The binder covers a surface made mostly of loops, where exposed hydrophobic side chains lie between acidic ones, on a bacterial carboxypeptidase-like regulatory domain-containing protein. All structures and binding outcomes described here are computed predictions, and none comes from an experiment.

Target sequence: MLCITALSMTLVQAQERTYSGVVKGSDGQPIIGASVEVVGTTVGTSTGLDGDYTIKANQGSKIKFSFLGTKSVTVTAGGSTTINVTLEDDAMGLDEVVVVAFGSTKKKDLTG

Starting binder sequence: SEEARIAAEYLRKRKNLMKQMYKVRDLMREYKDDEKKYAQAKAEMDNLMDDLKLLWEDFQEDMREAREAARQ

Modelled complex:
């Protein structure tokens, strides 16, 4: 019988922790009202005025961070109870890698 | 492309709303001991958060329409 397997399963099931941190945008500013949820459960919360959140999750769980117009980030809840996240802008349809902008400095000056 | 234009406009408007939200957050902190002014600032924050949601919804509809038009 494998004692290692029993310990691993106990750790996952017995290790509810309180995780906290700050969610920021790519500009370094806190995101107010971002969604924080434990994947596969009904547990979730929103970030506050400082981009801060607190959520209970079992160690080993996946925690998903999302905000309107950003690319969602999923993190595995580990031993450290502080999880800080940066969400990058991602509005659907922004597939334009504009090589022309590199060679068009004067045209940027002309655009309204 | 039209989709790129719509997405850029959304991100610009979202950034402007978020800037307003940071200003209102600062007012909420300044007024933490003034119940009336704090409540007014809190109501404005709630309005701005509703505006973010409406902006997202409008953006999604504009993007849907642009994608449908491009298929024709």
């Amino acid at each position: 019988m494998l004692c290692i397997t029993a310990l691993s399963m106990t750790l996952v099931q017995a290790q509810e922790r309180t995780y906290s941190g700050v969610v920021k945008g790519s500009d370094g500013q806190p995101i107010i009202g971002a969604s924080v949820e434990v994947v596969g459960t009904t547990v979730g919360t929103s970030t506050g005025l400082d981009g801060d959140y607190t959520i209970k999750a079992n160690q080993g769980s996946k925690i998903k961070f999302s905000f309107l117009g950003t690319k969602s980030v999923t993190v595995t809840a580990g031993g450290s109870t502080t999880i800080n996240v940066t969400l990058e802008d991602d509005a659907m349809g922004l597939d334009e890698v504009v090589v022309v902008a590199f060679g068009s400095t004067k045209k940027k000056d002309l655009t309204g | 492309s039209e989709e790129a234009r719509i997405a850029a406009e959304y991100l610009r408007k979202r950034k402007n709303l978020m800037k307003q939200m940071y200003k209102v957050r600062d007012l909420m902190r300044e007024y933490k001991d003034d119940e009336k002014k704090y409540a007014q600032a809190k109501a404005e924050m709630d309005n701005l958060m509703d505006d973010l949601k409406l902006l997202w919804e409008d953006f999604q509809e504009d993007m849907r329409e642009a994608r449908e038009a491009a298929r024709q």

The binder has 72 residues in two helices. Along helix 1, Arg14 and Arg29 form salt bridges with target Asp89 and Asp50, respectively, and residues between them cover target Phe67, Ile32 and Leu49. From helix 2, Trp56 meets target Leu68 and Gly69, and Phe59 meets target Ala91. Each mutant is built on and compared with the working design, the best sequence up to that point.

The first mutant changes Tyr10 to Phe in helix 1, where the tyrosine rests against target Gly69. This variant is predicted to bind the target better and becomes the working design. Phe10 reaches target Leu68 as well, and the binder shifts, bringing Ala7, Leu52 and Arg67 into the interface. A ring without the hydroxyl probably suits this nonpolar patch better.

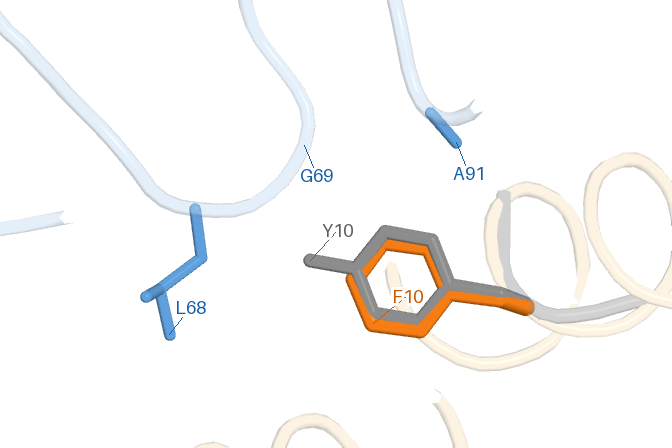
Tyr10 to Phe, with the old side chain in gray, the new one in orange, and target Leu68, Gly69 and Ala91 in blue. Dashes in these pictures mark polar contacts in a single prediction; the text counts only contacts that most of the models share.

In helix 2, Trp56 to Glu, Phe59 to Val and Arg67 to Phe replace residues that touch target Leu68, Ala91, and Met92 and Leu94, respectively. Predicted affinity goes down sharply. The binder moves, Val59 only grazes target Leu68, and Phe67 trades a hydrogen bond to the target Met92 backbone for contact with target Phe102. Removing two large aromatic groups may account for part of the loss.

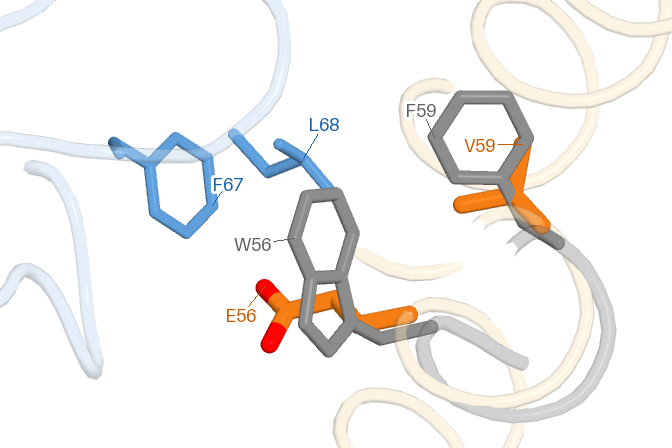
Trp56 to Glu and Phe59 to Val, with target Phe67 and Leu68.

Arg14 to Glu and Arg29 to Met alter both salt-bridging residues of helix 1. Arg14 also lies against target Phe67 and hydrogen-bonds to the target Leu68 backbone. With these changes, the binder is expected to bind far more loosely, and it cannot be placed reliably. Both charge pairs are removed, and Glu14 would plausibly repel target Asp89.

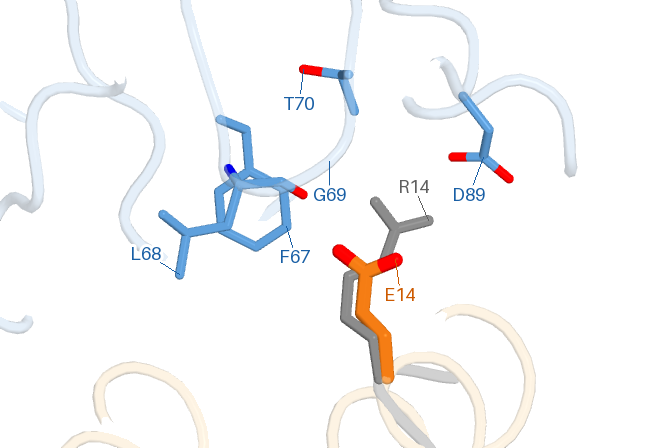
Arg14 to Glu, overlaid on the earlier pose near target Phe67, Leu68 and Asp89.

Another mutant combines Met28 to Phe, Lys42 to Ser and Arg67 to Phe. The original residues contact target Leu49, Phe102 and the loop around Met92, respectively. With all three in the sequence, computed affinity is lower. Phe28 still meets target Leu49 in a shifted pose, but Ser42 and Phe67 find no lasting partner, which may explain the decline.

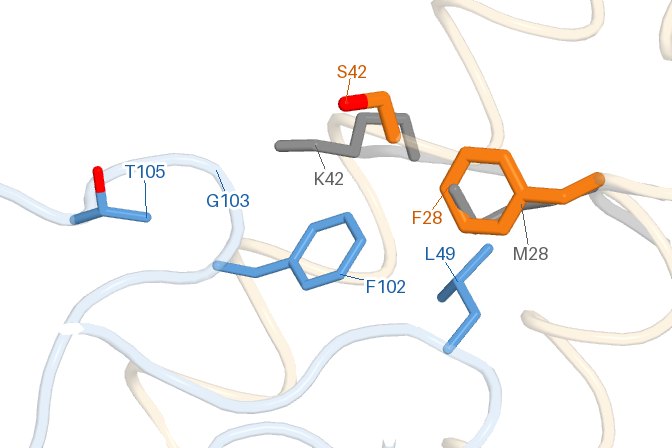
Met28 to Phe and Lys42 to Ser, with target Leu49 and Phe102.

Ala7 to Val enlarges a helix 1 residue beside target Ala91, while Leu52 to Asn replaces a helix 2 residue lying on target Phe67 and Leu68. The variant is predicted to bind much worse, and no dependable arrangement emerges. Crowding at position 7 and a polar amide against hydrophobic side chains are both possible causes.

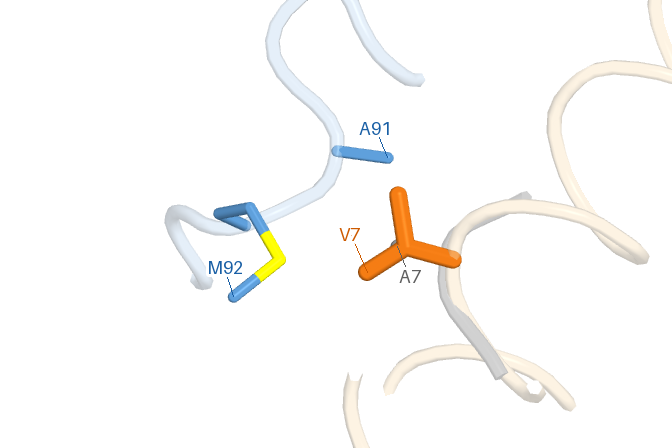
Ala7 to Val, overlaid on the earlier pose near target Ala91 and Met92.

Ala7 to His comes with Tyr38 to Val and Arg67 to Lys. Beforehand, Ala7 touches target Ala91, Tyr38 touches target Leu110, and Arg67 holds target Met92 and Leu94. Predicted affinity goes down. His7 meets target Met92, Val38 has no stable contact, and Lys67 lacks the backbone hydrogen bond. As the binder shifts, its Leu11 and Phe59 leave target Ala91, suggesting a poorer fit along this loop.

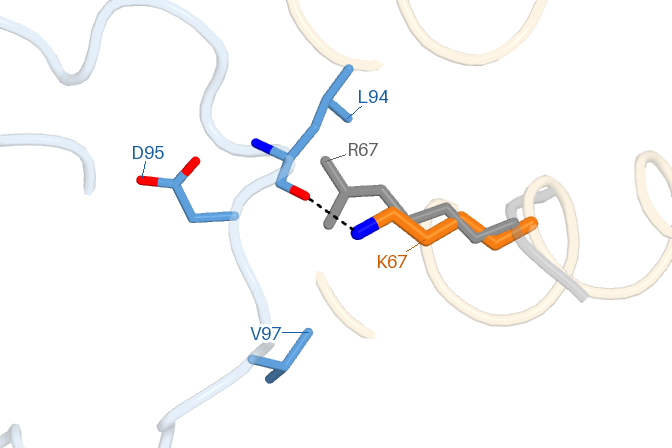
Arg67 to Lys, with target Leu94, Asp95 and Val97.

Ala7 to Val, beside target Ala91, is next paired with Tyr22 to Arg. In helix 1, Tyr22 covers target Gln29 and Ile32 and hydrogen-bonds to the target Pro30 backbone. The resulting binder is modelled to bind more loosely. The pose changes, Val7 disengages, and Arg22 retains only target Gln29. Arginine seems unable to reproduce the tyrosine's combination of a flat surface and a well-placed hydroxyl.

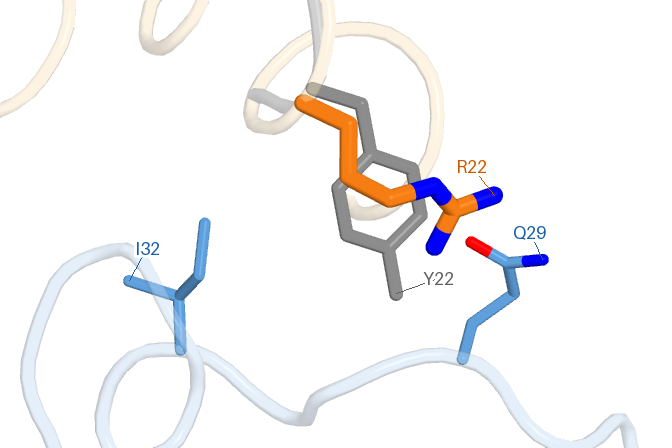
Tyr22 to Arg, with target Gln29 and Ile32.

Met18 to Leu and Trp56 to Phe affect residues on different helices that contact the adjacent target Phe67 and Leu68. Once both are present, affinity is expected to be lower. Leu18 only brushes target Phe67, and Phe56 touches target Leu68 and Val97 while binder Phe10 loses target Leu68. Both changes preserve hydrophobic character, so shape and reach probably matter.

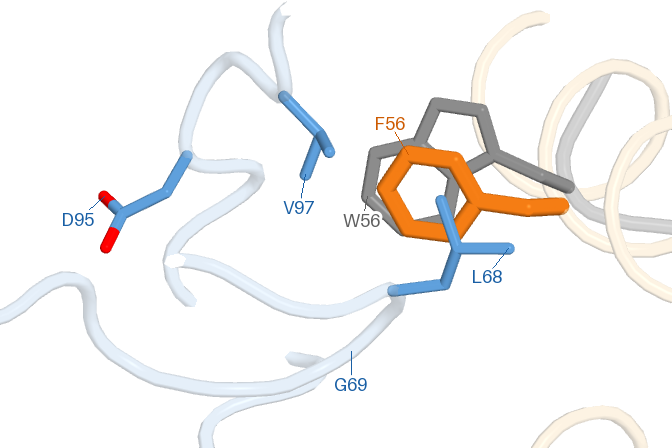
Trp56 to Phe, with target Leu68, Gly69 and Val97.

Arg14 to His, Met28 to Leu and Arg29 to Asp replace the helix 1 partners of target Asp89, Leu49 and Asp50. This variant is predicted to bind far worse and has no well-defined position on the target. Histidine is short and mostly neutral, and Asp29 would face another acid, so lost charge complementarity is a likely cause.

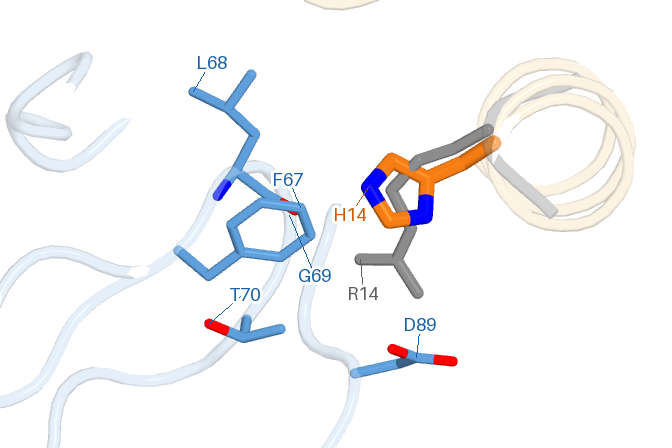
Arg14 to His, overlaid on the earlier pose near target Leu68, Gly69 and Asp89.

Phe10 to Trp, Arg25 to Tyr and Met28 to Phe also lie in helix 1. Phe10 contacts target Leu68 and Gly69, Arg25 spans target Ile32 and Leu49, and Met28 shares that leucine. Predicted affinity falls steeply. The complex is too uncertain for contacts to be assigned, but three bulkier groups may keep the helix from seating.

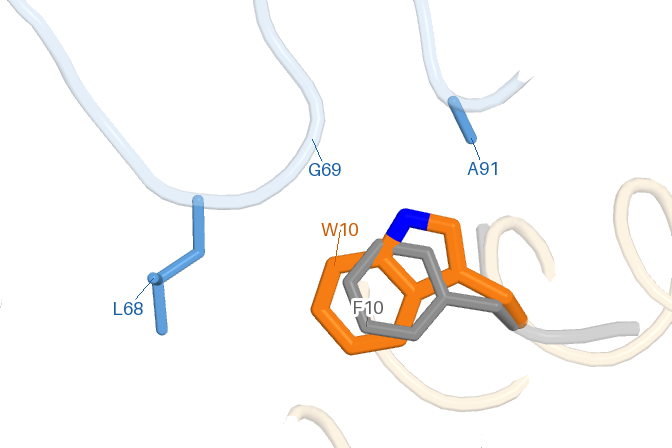
Phe10 to Trp, overlaid on the earlier pose near target Leu68, Gly69 and Ala91.

Glu3 to Asp, Phe10 to Tyr and Arg29 to Ser alter a marginal contact with target Met92, the ring on target Leu68 and Gly69, and the salt bridge to target Asp50. The binder is then expected to bind much more loosely, and its placement is unresolved. Since the starting design docks with Tyr10, that reversal seems an incomplete explanation, and the missing salt bridge may contribute.

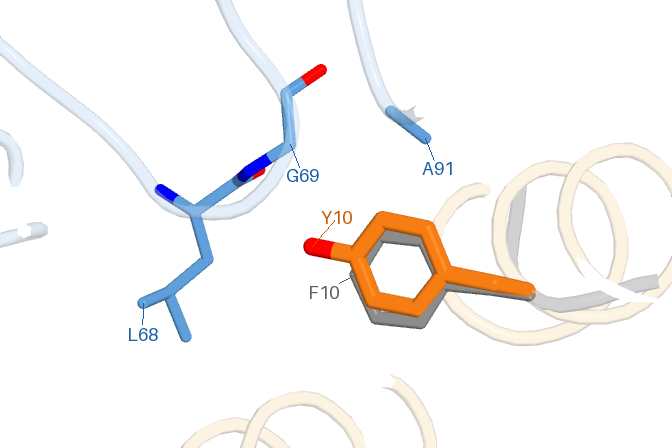
Phe10 to Tyr, overlaid on the earlier pose near target Leu68, Gly69 and Ala91.

Arg25 to Met is made alone, at the helix 1 position spanning target Ile32 and Leu49. With methionine there, computed affinity is much lower. Met25 touches the same two residues, so the contacts do not explain the result. The positive charge may be useful near this acidic surface.

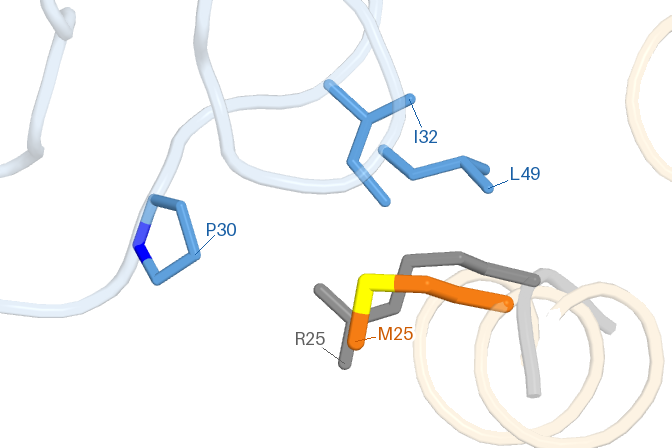
Arg25 to Met, with target Pro30, Ile32 and Leu49.

In helix 2, Met49 to Leu and Phe59 to His replace residues touching target Phe102 and Ala91, respectively. The variant is predicted to bind better, and both changes join Phe10 in the working design. Binder Leu49 meets target Val100, while His59 stays against target Ala91 and adds a hydrogen bond to its backbone. Binder Trp56, Gln60 and Met63 gain contacts with target Gly69, Leu94 and Met92. A ring that can hydrogen-bond may secure this loop, although neither change is tested separately.

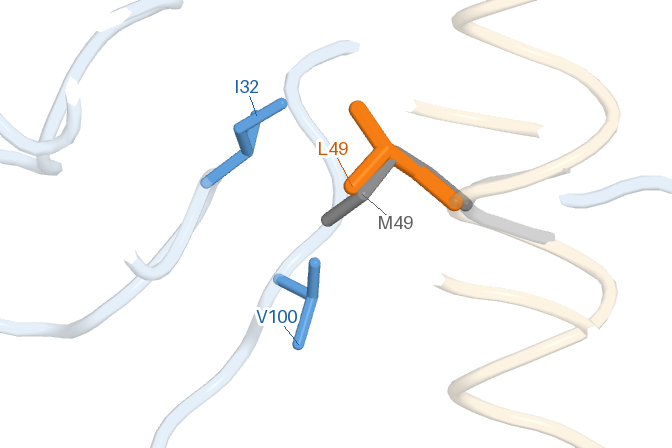
Met49 to Leu, with target Ile32 and Val100.

Tyr22 to Val changes the residue on target Gln29, Pro30 and Ile32, and Leu54 to Tyr changes a helix 2 residue with no regular partner. Predicted affinity goes down. Neither new side chain engages the target, though binder Arg25 and Met45 gain contact with target Ile32. Loss of the Tyr22 ring and its hydrogen bond is the likelier cause.

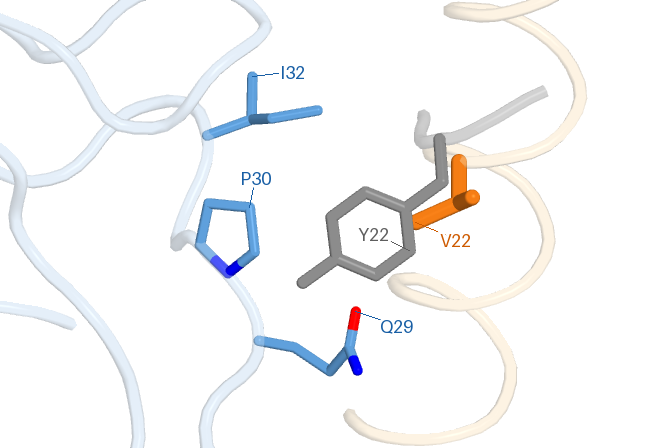
Tyr22 to Val, with target Gln29, Pro30 and Ile32.

Binder Asp50 to Glu lengthens a helix 2 side chain that makes no persistent target contact. With this change, the binder is predicted to bind about as before, and the working design keeps aspartate. Glu50 is likewise unengaged and carries the same charge, which probably explains the lack of effect.

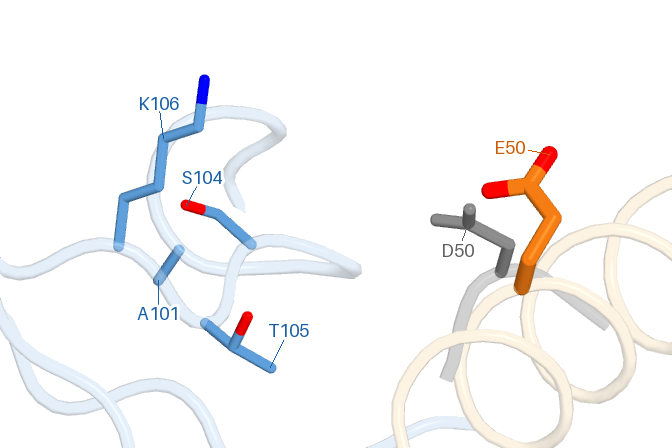
Binder Asp50 to Glu, with target Ala101, Ser104 and Lys106.

Ala4 to Gly, Asp50 to Val and Leu52 to Ala are made together in the binder. Ala4 skims target Met92, Asp50 is free, and Leu52 lies on target Phe67 and Leu68. Modelled affinity is essentially unchanged, and the changes are not kept. Ala52 scarcely reaches target Leu68, binder Met45 gains target Ile32, and the other two positions remain peripheral. A large side chain at position 52 appears dispensable.

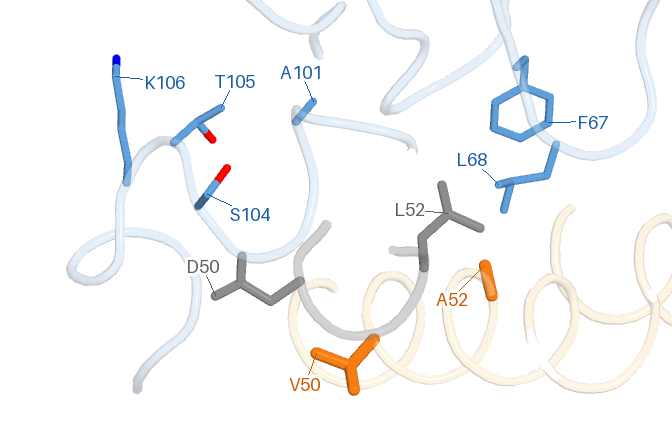
Binder Leu52 to Ala and Asp50 to Val, with target Phe67, Leu68, Ala101 and Lys106.

Met18 to Arg, Leu52 to Val and Lys53 to Glu surround target Phe67 and Leu68. Met18 touches the former, Leu52 touches both, and Lys53 just reaches the latter. The variant is predicted to bind better, and all three changes enter the working design. Arg18 forms a salt bridge with target Asp27 and hydrogen-bonds to the backbone of target Gln29 and Pro30. Val52 and Glu53 rest on target Leu68, while binder Arg14 gains target Phe67 and binder Met45 gains target Ile32. The new polar network is a plausible source of the gain, but it is not isolated from the helix 2 changes.

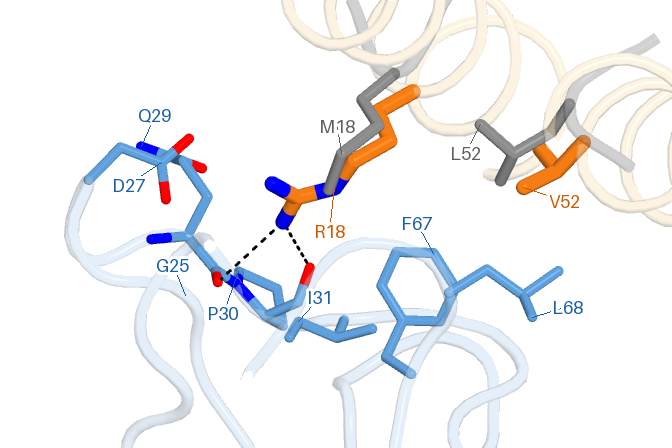
Met18 to Arg and Leu52 to Val, with target Asp27, Gln29, Pro30, Phe67 and Leu68.

Binder Ala4 to Glu, Leu49 to Ala and Arg64 to Glu form another mutant. Ala4 lightly touches target Met92, Leu49 grazes target Ile32 and Gly33, and Arg64 lies against target Leu94. Predicted affinity stays about the same, so the working design is retained. Ala49 meets target Phe102, Glu64 keeps target Leu94, and binder Glu53 pairs with target Lys108. Binder Trp56 gains target Leu94 as binder Arg67 loses it, and such exchanges may roughly cancel.

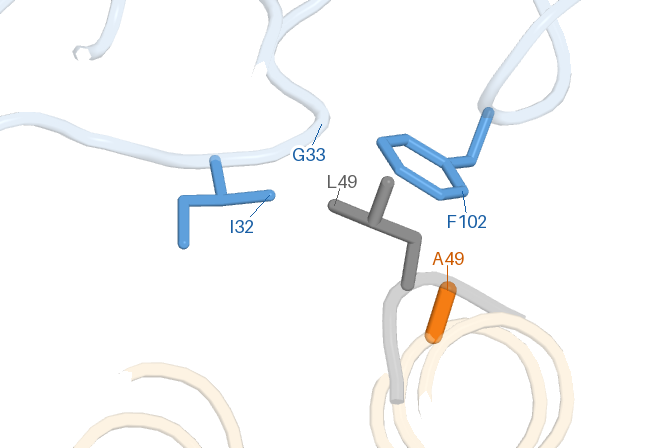
Binder Leu49 to Ala, with target Ile32, Gly33 and Phe102.

Arg18 to Leu, Met28 to Ala and Arg29 to Gln replace the helix 1 partners of target Asp27, Leu49 and Asp50. With them, the binder is expected to bind more loosely. In a shifted pose, Leu18 settles on target Phe67, which binder Arg14 leaves. Ala28 hardly reaches target Leu49, and Gln29 has no stable partner. The loss of two salt bridges probably outweighs the new hydrophobic contacts.

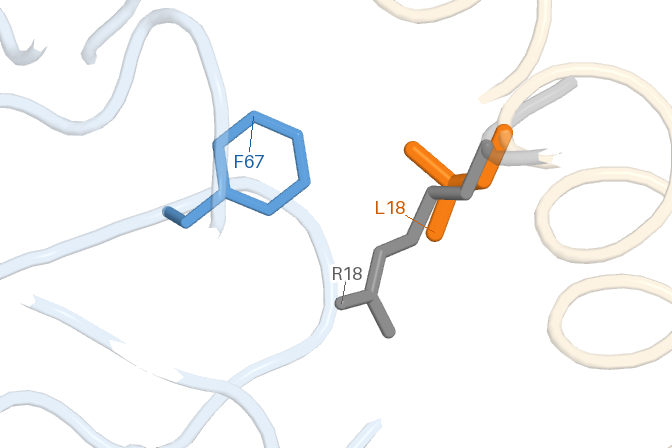
Arg18 to Leu, with target Phe67.

The best design overall carries Tyr10 to Phe, Met18 to Arg, Met49 to Leu, Leu52 to Val, Lys53 to Glu and Phe59 to His. It is predicted to bind far better than the starting design, and its interface is modelled with confidence.

Final binder sequence: SEEARIAAEFLRKRKNLRKQMYKVRDLMREYKDDEKKYAQAKAEMDNLLDDVELLWEDHQEDMREAREAARQ

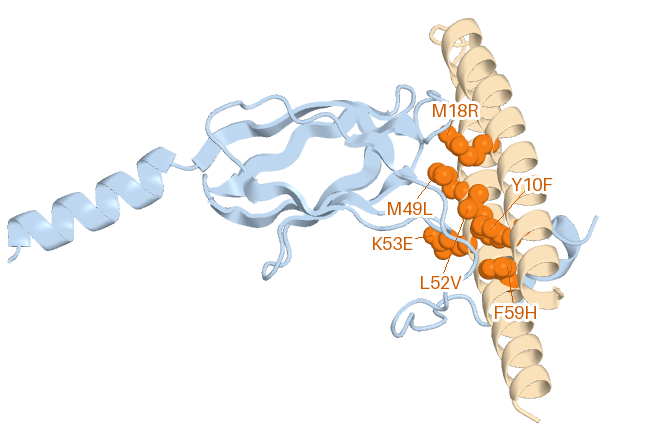
The final complex, with the target in pale blue, the binder in pale orange, and side chains that differ from the start as orange spheres.

Against this target, the predictions favor a positively charged face on helix 1. Binder Arg14, Arg18 and Arg29 pair with target Asp89, Asp27 and Asp50, and Arg25 lies on target Leu49 and hydrogen-bonds to its backbone. Around these charges, they favor Phe10 against target Leu68 and Gly69, and Tyr22 across target Gln29, Pro30 and Ile32. On helix 2, the preferred arrangement has Trp56 covering target Leu68, with His59, Gln60 and Arg67 hydrogen-bonding to the target backbone from Ala91 to Asp95.

Binder positions 4 and 50 appear tolerant, and position 52 accepts smaller nonpolar residues. The predictions disfavor mutants that neutralize or reverse the interface arginines of helix 1, enlarge Ala7, add aromatic bulk along that helix, put asparagine at position 52, or replace Tyr22, Trp56 or Arg67. Of these preferences, only those for Phe10 over tyrosine and Arg25 over methionine rest on single changes, and the rest are inferred from combined changes and modelled contacts.